The target is ribosomal protein S8 from Blastocystis.

Target sequence: MLTLVSIINTINNAILAKKSKVIIFKFNNFSLNVLKILQELNVIESFIINSSFTSCKIYLYTTNFFFSKIVCITKPSKFIYYSKNDLIKLRSLDLFNDYILSIDNYKNKAIVTIDEAIRLNKGGLLLLKIIRNV

Starting binder sequence: SKLEKKIEKILKKNGILGKKGDDYSYYSASNDESAMNFFYLKSKSKKRRKKFKKIFEKIEKKYGLDVEIEDDPDGDSLYVEMEITKEDEENN

Every structure and binding outcome described here is computed, and none is measured.

## Mutant 1

Binder Tyr79 lies against target Met1, Leu2 and Pro76 and hydrogen-bonds to the Met1 backbone. Binder Glu83 touches target Asn28 and Asn29, hydrogen-bonding to the latter's backbone and side chain. What do p.Tyr79Phe and p.Glu83Val do together?

Result: Predicted binding is much weaker, and no reliable complex emerges. Both mutations remove hydrogen-bonding groups, which may explain the loss, but their effects cannot be separated here.

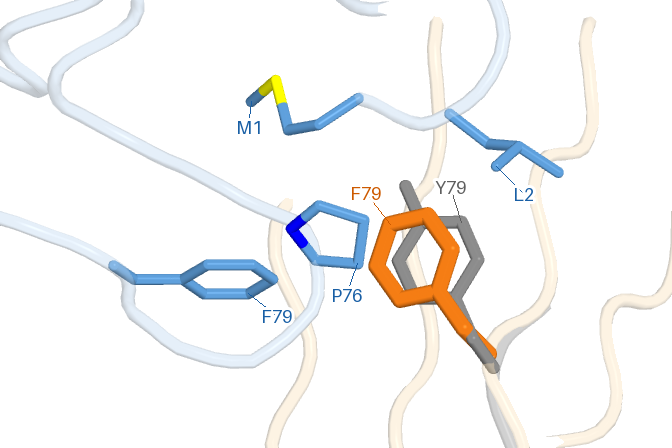
The p.Tyr79Phe site, overlaid on the earlier pose near target Met1, Leu2 and Pro76, with the old side chain gray, the new one orange and target residues blue. These views use one predicted model apiece and draw its polar contacts as dashes; the text follows the consensus of the predictions, so the two can differ.

## Mutant 2

Glu33, in a binder loop, only grazes target Asn33. How does p.Glu33His fare?

Result: This is a predicted loss, with the binder's placement uncertain. So faint a contact does not explain it, though the missing negative charge may matter.

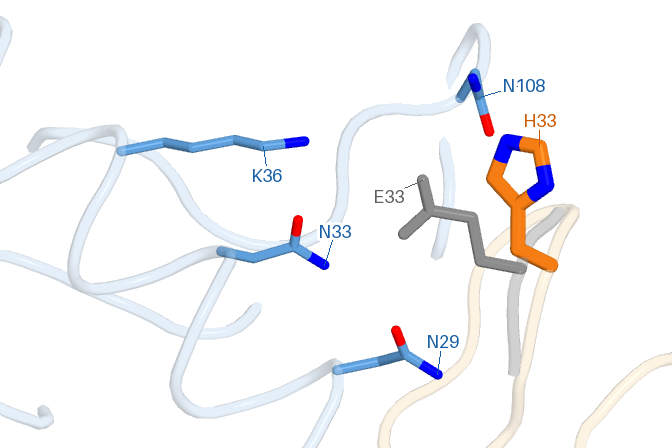
Mutation p.Glu33His beside target Asn29, Asn33 and Lys36.

## Mutant 3

Binder Glu83, on strand 4, touches target Asn28 and hydrogen-bonds to Asn29. What follows from p.Glu83Ser alone?

Result: The predicted loss is large, and the model finds no convincing arrangement. Serine is polar but probably too short to reach target Asn29. The valine in mutant 1 is also short and cannot form side-chain hydrogen bonds.

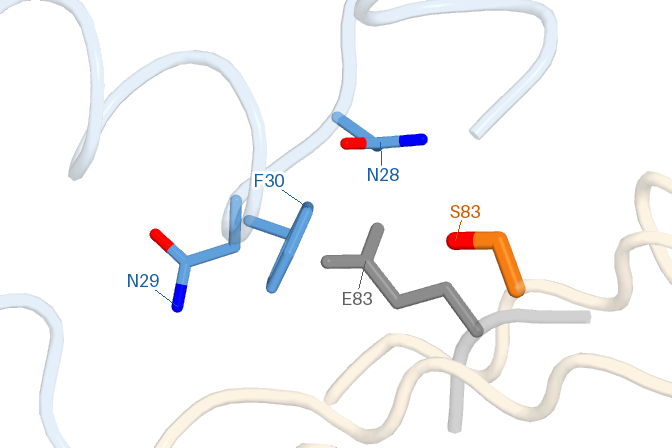
Mutation p.Glu83Ser with target Asn28, Asn29 and Phe30.

## Mutant 4

Binder Glu33 sits at the fringe of the interface, brushing target Asn33. What happens with the hydrophobic substitution p.Glu33Leu?

Result: Predicted binding is weaker, and the pose is unreliable. Histidine and leucine both give up the carboxylate, so charge or loop shape may be responsible, but the contacts offer no clear answer.

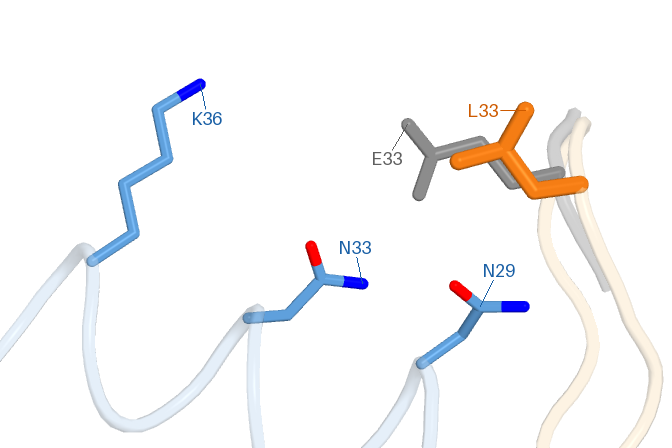
Mutation p.Glu33Leu near target Asn29, Asn33 and Lys36.

## Mutant 5

Binder Glu81, on strand 4, rests on target Leu2 and hydrogen-bonds to the backbone of Met1, Leu2 and Thr3, as well as the Thr3 side chain. What is the effect of p.Glu81Arg?

Result: Predicted binding is far weaker, with no dependable docking. A carboxylate suits the exposed backbone NH groups at the start of a helix. Arginine is a positively charged donor and presumably cannot take over that role.

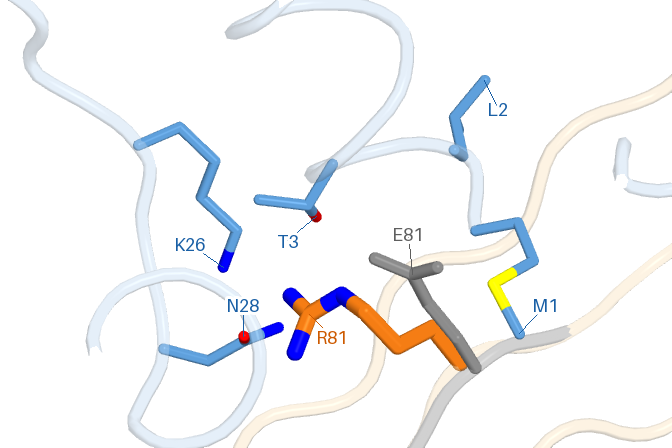
Mutation p.Glu81Arg, overlaid on the earlier pose at target Met1, Leu2 and Thr3.

## Mutant 6

Binder Tyr27, on strand 1, nestles against target Phe79, Tyr81, Ser102 and Leu125, and hydrogen-bonds to the backbone and side chain of Ser102. How does p.Tyr27Val compare?

Result: A large predicted loss follows, and the complex is no longer well defined. Valine probably leaves this largely hydrophobic patch underfilled, and it has no hydroxyl for target Ser102.

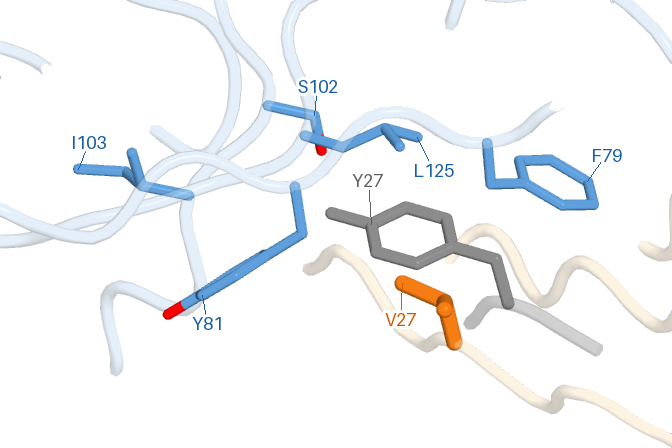
Mutation p.Tyr27Val among target Phe79, Tyr81, Ser102 and Leu125.

## Mutant 7

Binder Tyr27 combines ring packing with hydrogen bonds to target Ser102, while binder Ser30 just skims target Asn105 and Ala110. What comes of pairing p.Tyr27Phe with p.Ser30Asp?

Result: Predicted binding is much weaker, without a trustworthy pose. Phenylalanine keeps the ring but lacks the hydroxyl, a plausible cause. The new charge at binder position 30 could also be responsible.

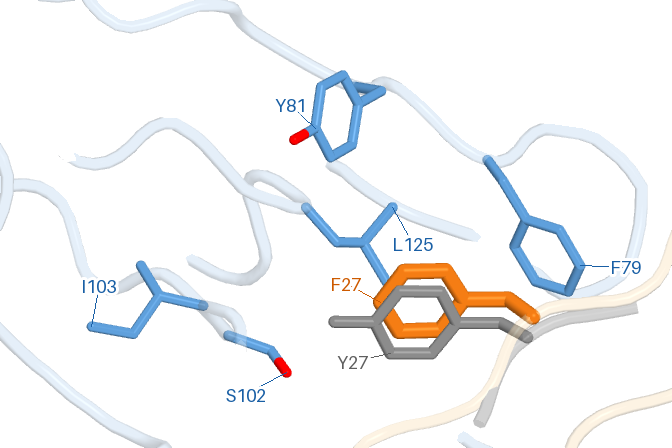
The p.Tyr27Phe site with target Phe79, Tyr81, Ser102 and Leu125.

## Mutant 8

Binder Glu70, on strand 3, leans on target Leu2. What does shortening it with p.Glu70Asp do?

Result: Predicted binding is essentially unchanged, and the starting sequence remains the best design so far. Aspartate still touches target Leu2 and keeps the charge, so the extra length seems unnecessary.

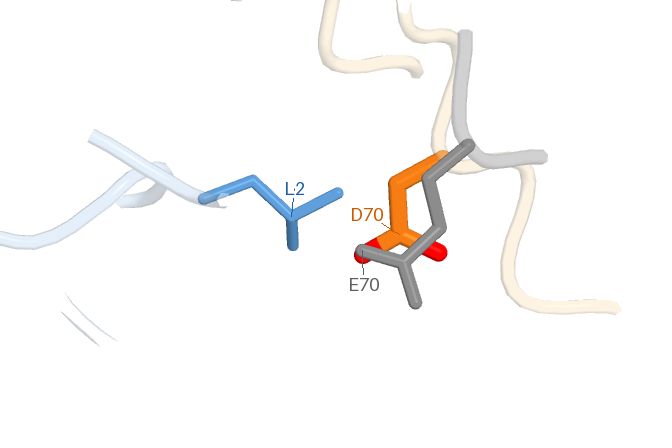
Mutation p.Glu70Asp next to target Leu2.

## Mutant 9

Binder Asp32, in a loop, contacts target Asn108, and binder Glu81 hydrogen-bonds to target Met1, Leu2 and Thr3. How do p.Asp32Ile and p.Glu81Trp perform together?

Result: They bring a large predicted loss and leave the binding mode unresolved. Tryptophan is bulky and, like arginine, cannot accept the backbone hydrogen bonds. That may suffice, although the isoleucine's share is unknown.

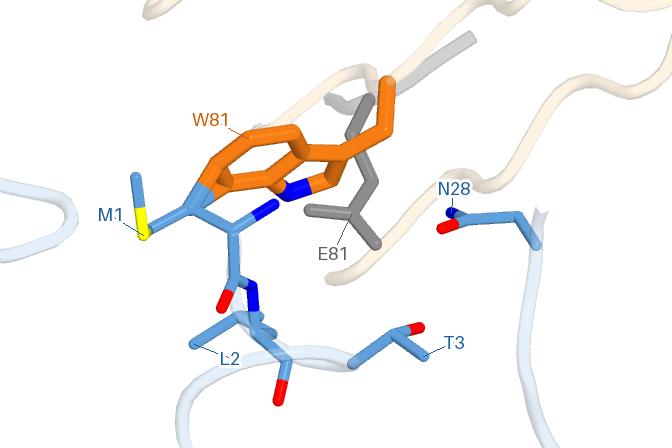
The p.Glu81Trp site by target Met1, Leu2, Thr3 and Asn28.

## Mutant 10

Binder Asn31 makes only glancing contact with target Asn33, Asn105 and Ala110, while binder Glu81 caps the target's N-terminal backbone. What about p.Asn31Glu with p.Glu81Ile?

Result: Predicted binding is far weaker, and the binder cannot be placed with confidence. Isoleucine has no polar group for that backbone, which fits the other replacements of binder Glu81. The effect of p.Asn31Glu is not isolated.

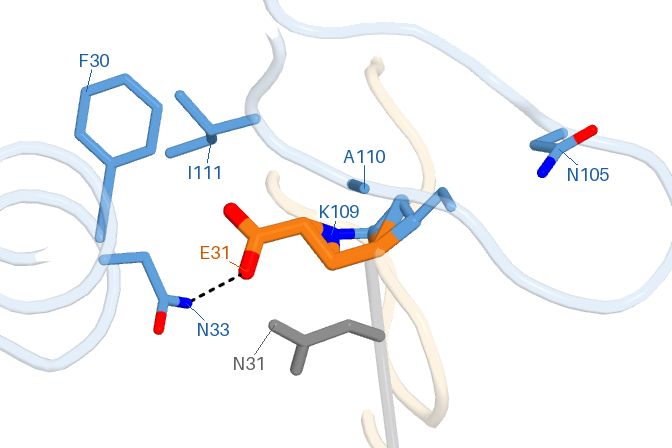
The p.Asn31Glu site near target Asn33, Asn105 and Ala110.

## Mutant 11

Binder Tyr79, on strand 4, touches target Met1, Leu2 and Pro76 and hydrogen-bonds to the Met1 backbone. What changes with p.Tyr79His?

Result: Predicted binding stays about level, and the mutation is not kept. Histidine touches only target Pro76. Elsewhere, binder Tyr27 gains contact with target Lys109, and binder Glu83 stops packing against target Asn29. The tyrosine's hydrogen bond appears dispensable, which makes p.Glu83Val the likelier cause of the loss in mutant 1.

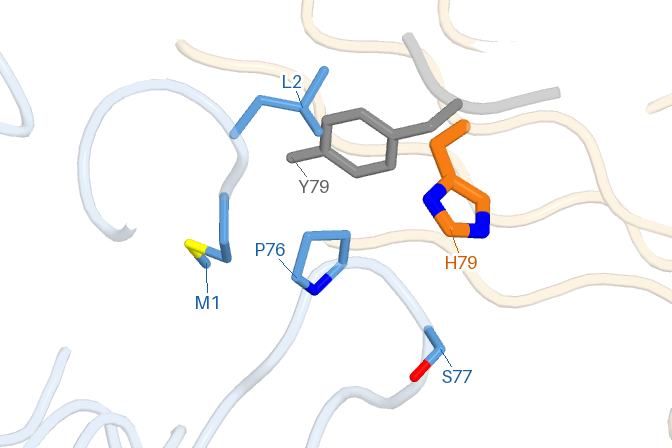
Mutation p.Tyr79His with target Met1, Leu2, Pro76 and Ser77.

## Mutant 12

Binder Tyr27 hydrogen-bonds to target Ser102 amid aromatic neighbors, and binder Glu70 touches target Leu2. Where does combining p.Tyr27Phe and p.Glu70Arg lead?

Result: The predicted loss is large, with no credible pose. Every mutant lacking the hydroxyl of binder Tyr27 has lost heavily, suggesting that it matters. Phenylalanine is never tested alone, however, and the charge reversal at binder position 70 may contribute.

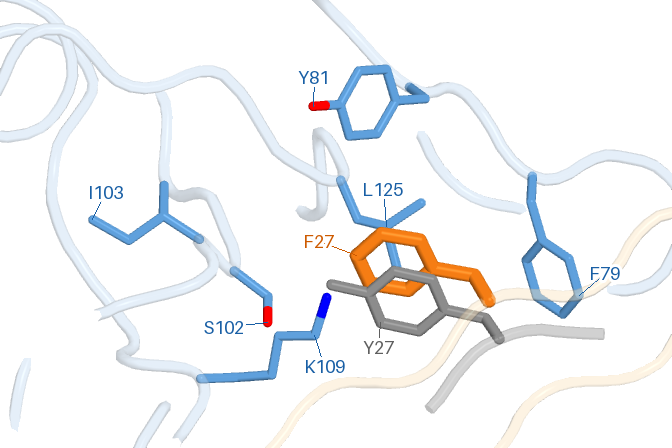
The p.Tyr27Phe site facing target Phe79, Tyr81, Ser102 and Leu125.

## Mutant 13

Binder Ala29, on strand 1, touches only target Phe30. What happens when p.Ala29Trp puts a much larger side chain there?

Result: Predicted binding is much stronger, and this becomes the best design so far. Tryptophan contacts target Asn29, Phe30, Asn33, Lys109 and Ile111. Binder Asn31 gains a hydrogen bond to target Asn29, while binder Glu83 no longer packs against that residue. The broad indole ring probably fills space that alanine left empty, covering the hydrophobic side chains of target Phe30 and Ile111.

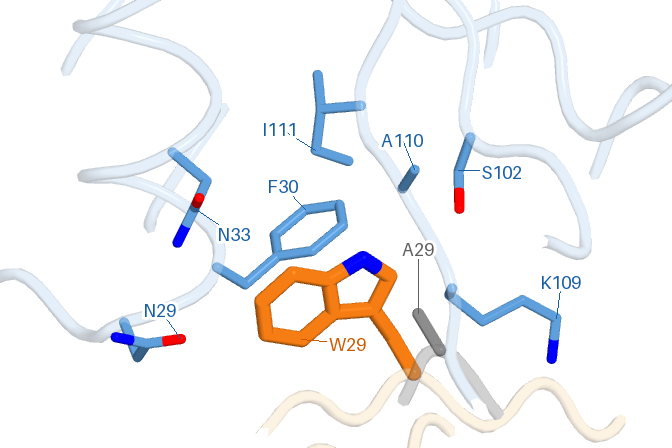
Mutation p.Ala29Trp among target Asn29, Phe30, Asn33, Lys109 and Ile111.

## Mutant 14

In the design carrying Trp29, binder Met36 touches target Asn28, and binder Tyr40 lies against target Pro76 and Ser77. Both sit on strand 2. How do p.Met36Asn and p.Tyr40Thr fare together?

Result: This is a predicted gain, and both mutations join p.Ala29Trp in the best design so far. Binder Asn36 touches target Phe30 and hydrogen-bonds to its backbone, while binder Thr40 hydrogen-bonds to the backbone of target Pro76.

New hydrogen bonds also link binder Ser34 to target Asn29 and binder Glu81 to target Asn28. Binder Tyr79 picks up target Ser77 but loses its bond to Met1, and binder Phe38 and Tyr79 both lose contact with target Phe79. Compact polar side chains may suit these exposed backbone groups, though neither mutation can be credited alone.

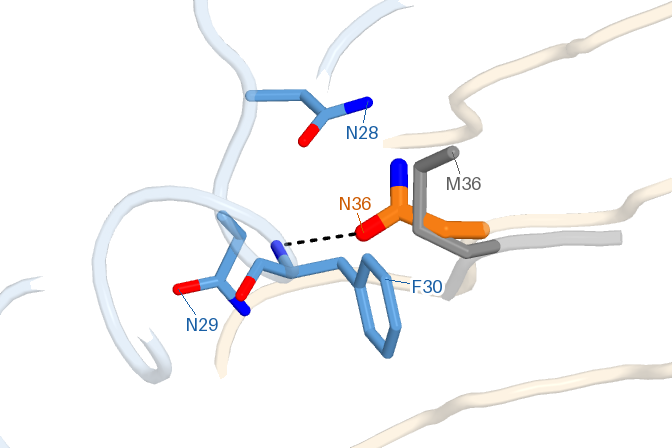
The p.Met36Asn site with target Asn28, Asn29 and Phe30.

## Mutant 15

Binder Trp29 spans target Asn29, Phe30, Asn33, Lys109 and Ile111. What does p.Trp29Glu do to this lysine-flanked site?

Result: Predicted binding is much weaker. Glutamate touches only target Phe30 and Lys109, with no salt bridge. The hydrogen bonds from binder Asn31 to target Asn29 and from binder Asn36 to target Phe30 disappear. Instead, binder Asn36 bonds to target Asn28 and binder Ser34 packs against target Asn29. As the comparison with alanine suggests, the site seems to reward broad hydrophobic coverage.

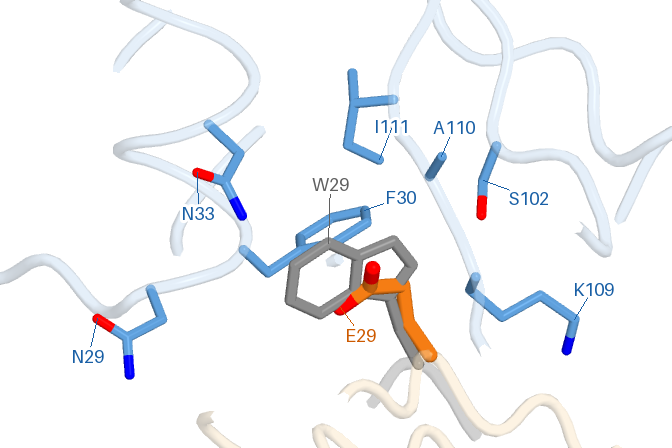
Mutation p.Trp29Glu facing target Phe30, Lys109 and Ile111.

## Mutant 16

Binder Asn31 hydrogen-bonds to target Asn29 and touches Asn108, while binder Asn36 touches target Phe30 and bonds to its backbone. What follows from p.Asn31Pro with p.Asn36Leu?

Result: The pair gives a large predicted loss. Proline hardly reaches target Asn108 and Lys109, and leucine touches target Phe30 without the hydrogen bond. Binder Ser30, Asp32 and Ser34 also lose their hydrogen bonds to target Lys109, Asn108 and Asn29, respectively. Proline may distort the loop, but either mutation could drive the result.

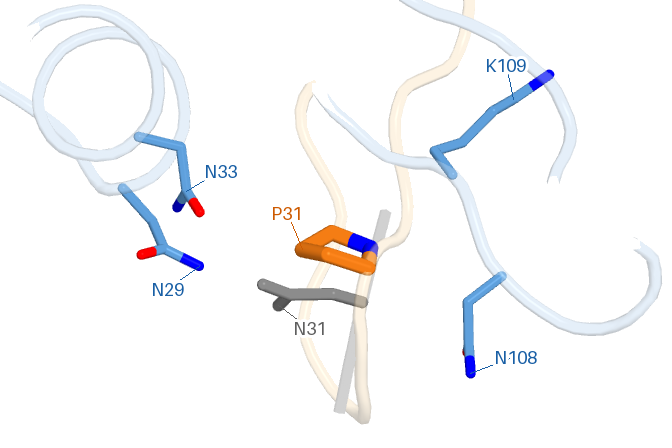
The p.Asn31Pro site near target Asn29, Asn108 and Lys109.

## Mutant 17

In the best design so far, binder Glu81 hydrogen-bonds to the backbone of target Met1, Leu2 and Thr3 and to the side chains of Thr3 and Asn28. How does p.Glu81Arg behave in this setting?

Result: Predicted binding is again far weaker, and no reliable pose remains. The gains elsewhere apparently cannot make up for replacing this hydrogen-bond acceptor with a positive donor.

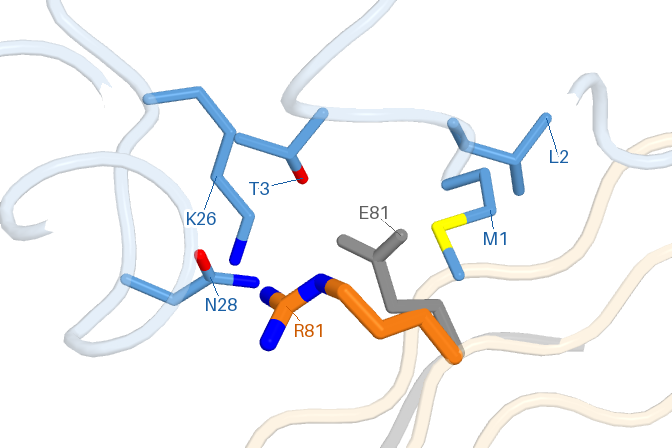
Mutation p.Glu81Arg, overlaid on the earlier pose at target Met1, Leu2, Thr3 and Asn28.

## Mutant 18

Binder Asn36 sits against target Phe30 and hydrogen-bonds to its backbone. What is the effect of introducing a ring with p.Asn36Phe?

Result: The predicted loss is large. Phenylalanine touches target Asn28 and Phe30 but cannot make the hydrogen bond. Binder Glu83 loses its contact with target Asn28 and its bond to the Asn29 backbone, although binder Glu33 gains a bond to target Asn29. The ring may crowd this polar region, and the leucine of mutant 16 likewise fits a preference for a compact polar residue.

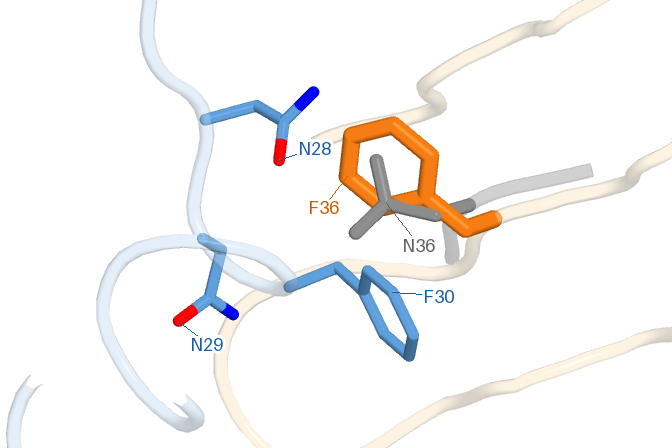
Mutation p.Asn36Phe with target Asn28, Asn29 and Phe30.

## What the predictions favor

The best design overall is mutant 14, which carries p.Ala29Trp, p.Met36Asn and p.Tyr40Thr. Its interface is modelled with confidence, and its predicted binding is much stronger than that of the starting design.

Final binder sequence: SKLEKKIEKILKKNGILGKKGDDYSYYSWSNDESANNFFTLKSKSKKRRKKFKKIFEKIEKKYGLDVEIEDDPDGDSLYVEMEITKEDEENN

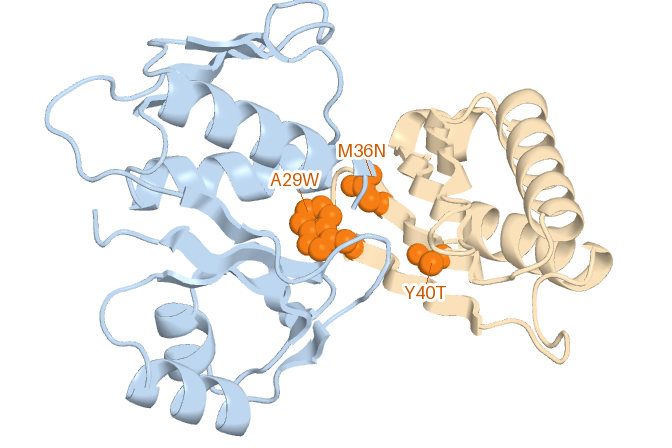
The final complex, with the target pale blue, the binder pale orange and the side chains that differ from the start as orange spheres.

The predictions favor two aromatic anchors on binder strand 1: tryptophan at 29 to cover target Phe30 and Ile111, and tyrosine at 27 to meet target Phe79, Tyr81 and Leu125 while hydrogen-bonding to Ser102. On strand 4, they favor glutamate at 81 for the target's N-terminal backbone and at 83 for target Asn29. Asparagine at binder position 36 and threonine at 40 are favored as a pair, each bonding to target backbone.

Binder positions 70 and 79 tolerate aspartate and histidine, respectively, while Glu33 is best kept despite its slight contact. The predictions argue against small or acidic side chains at binder position 29, valine at 27, a bulky ring at 36, shortening Glu83 and, most consistently, giving up the carboxylate of Glu81.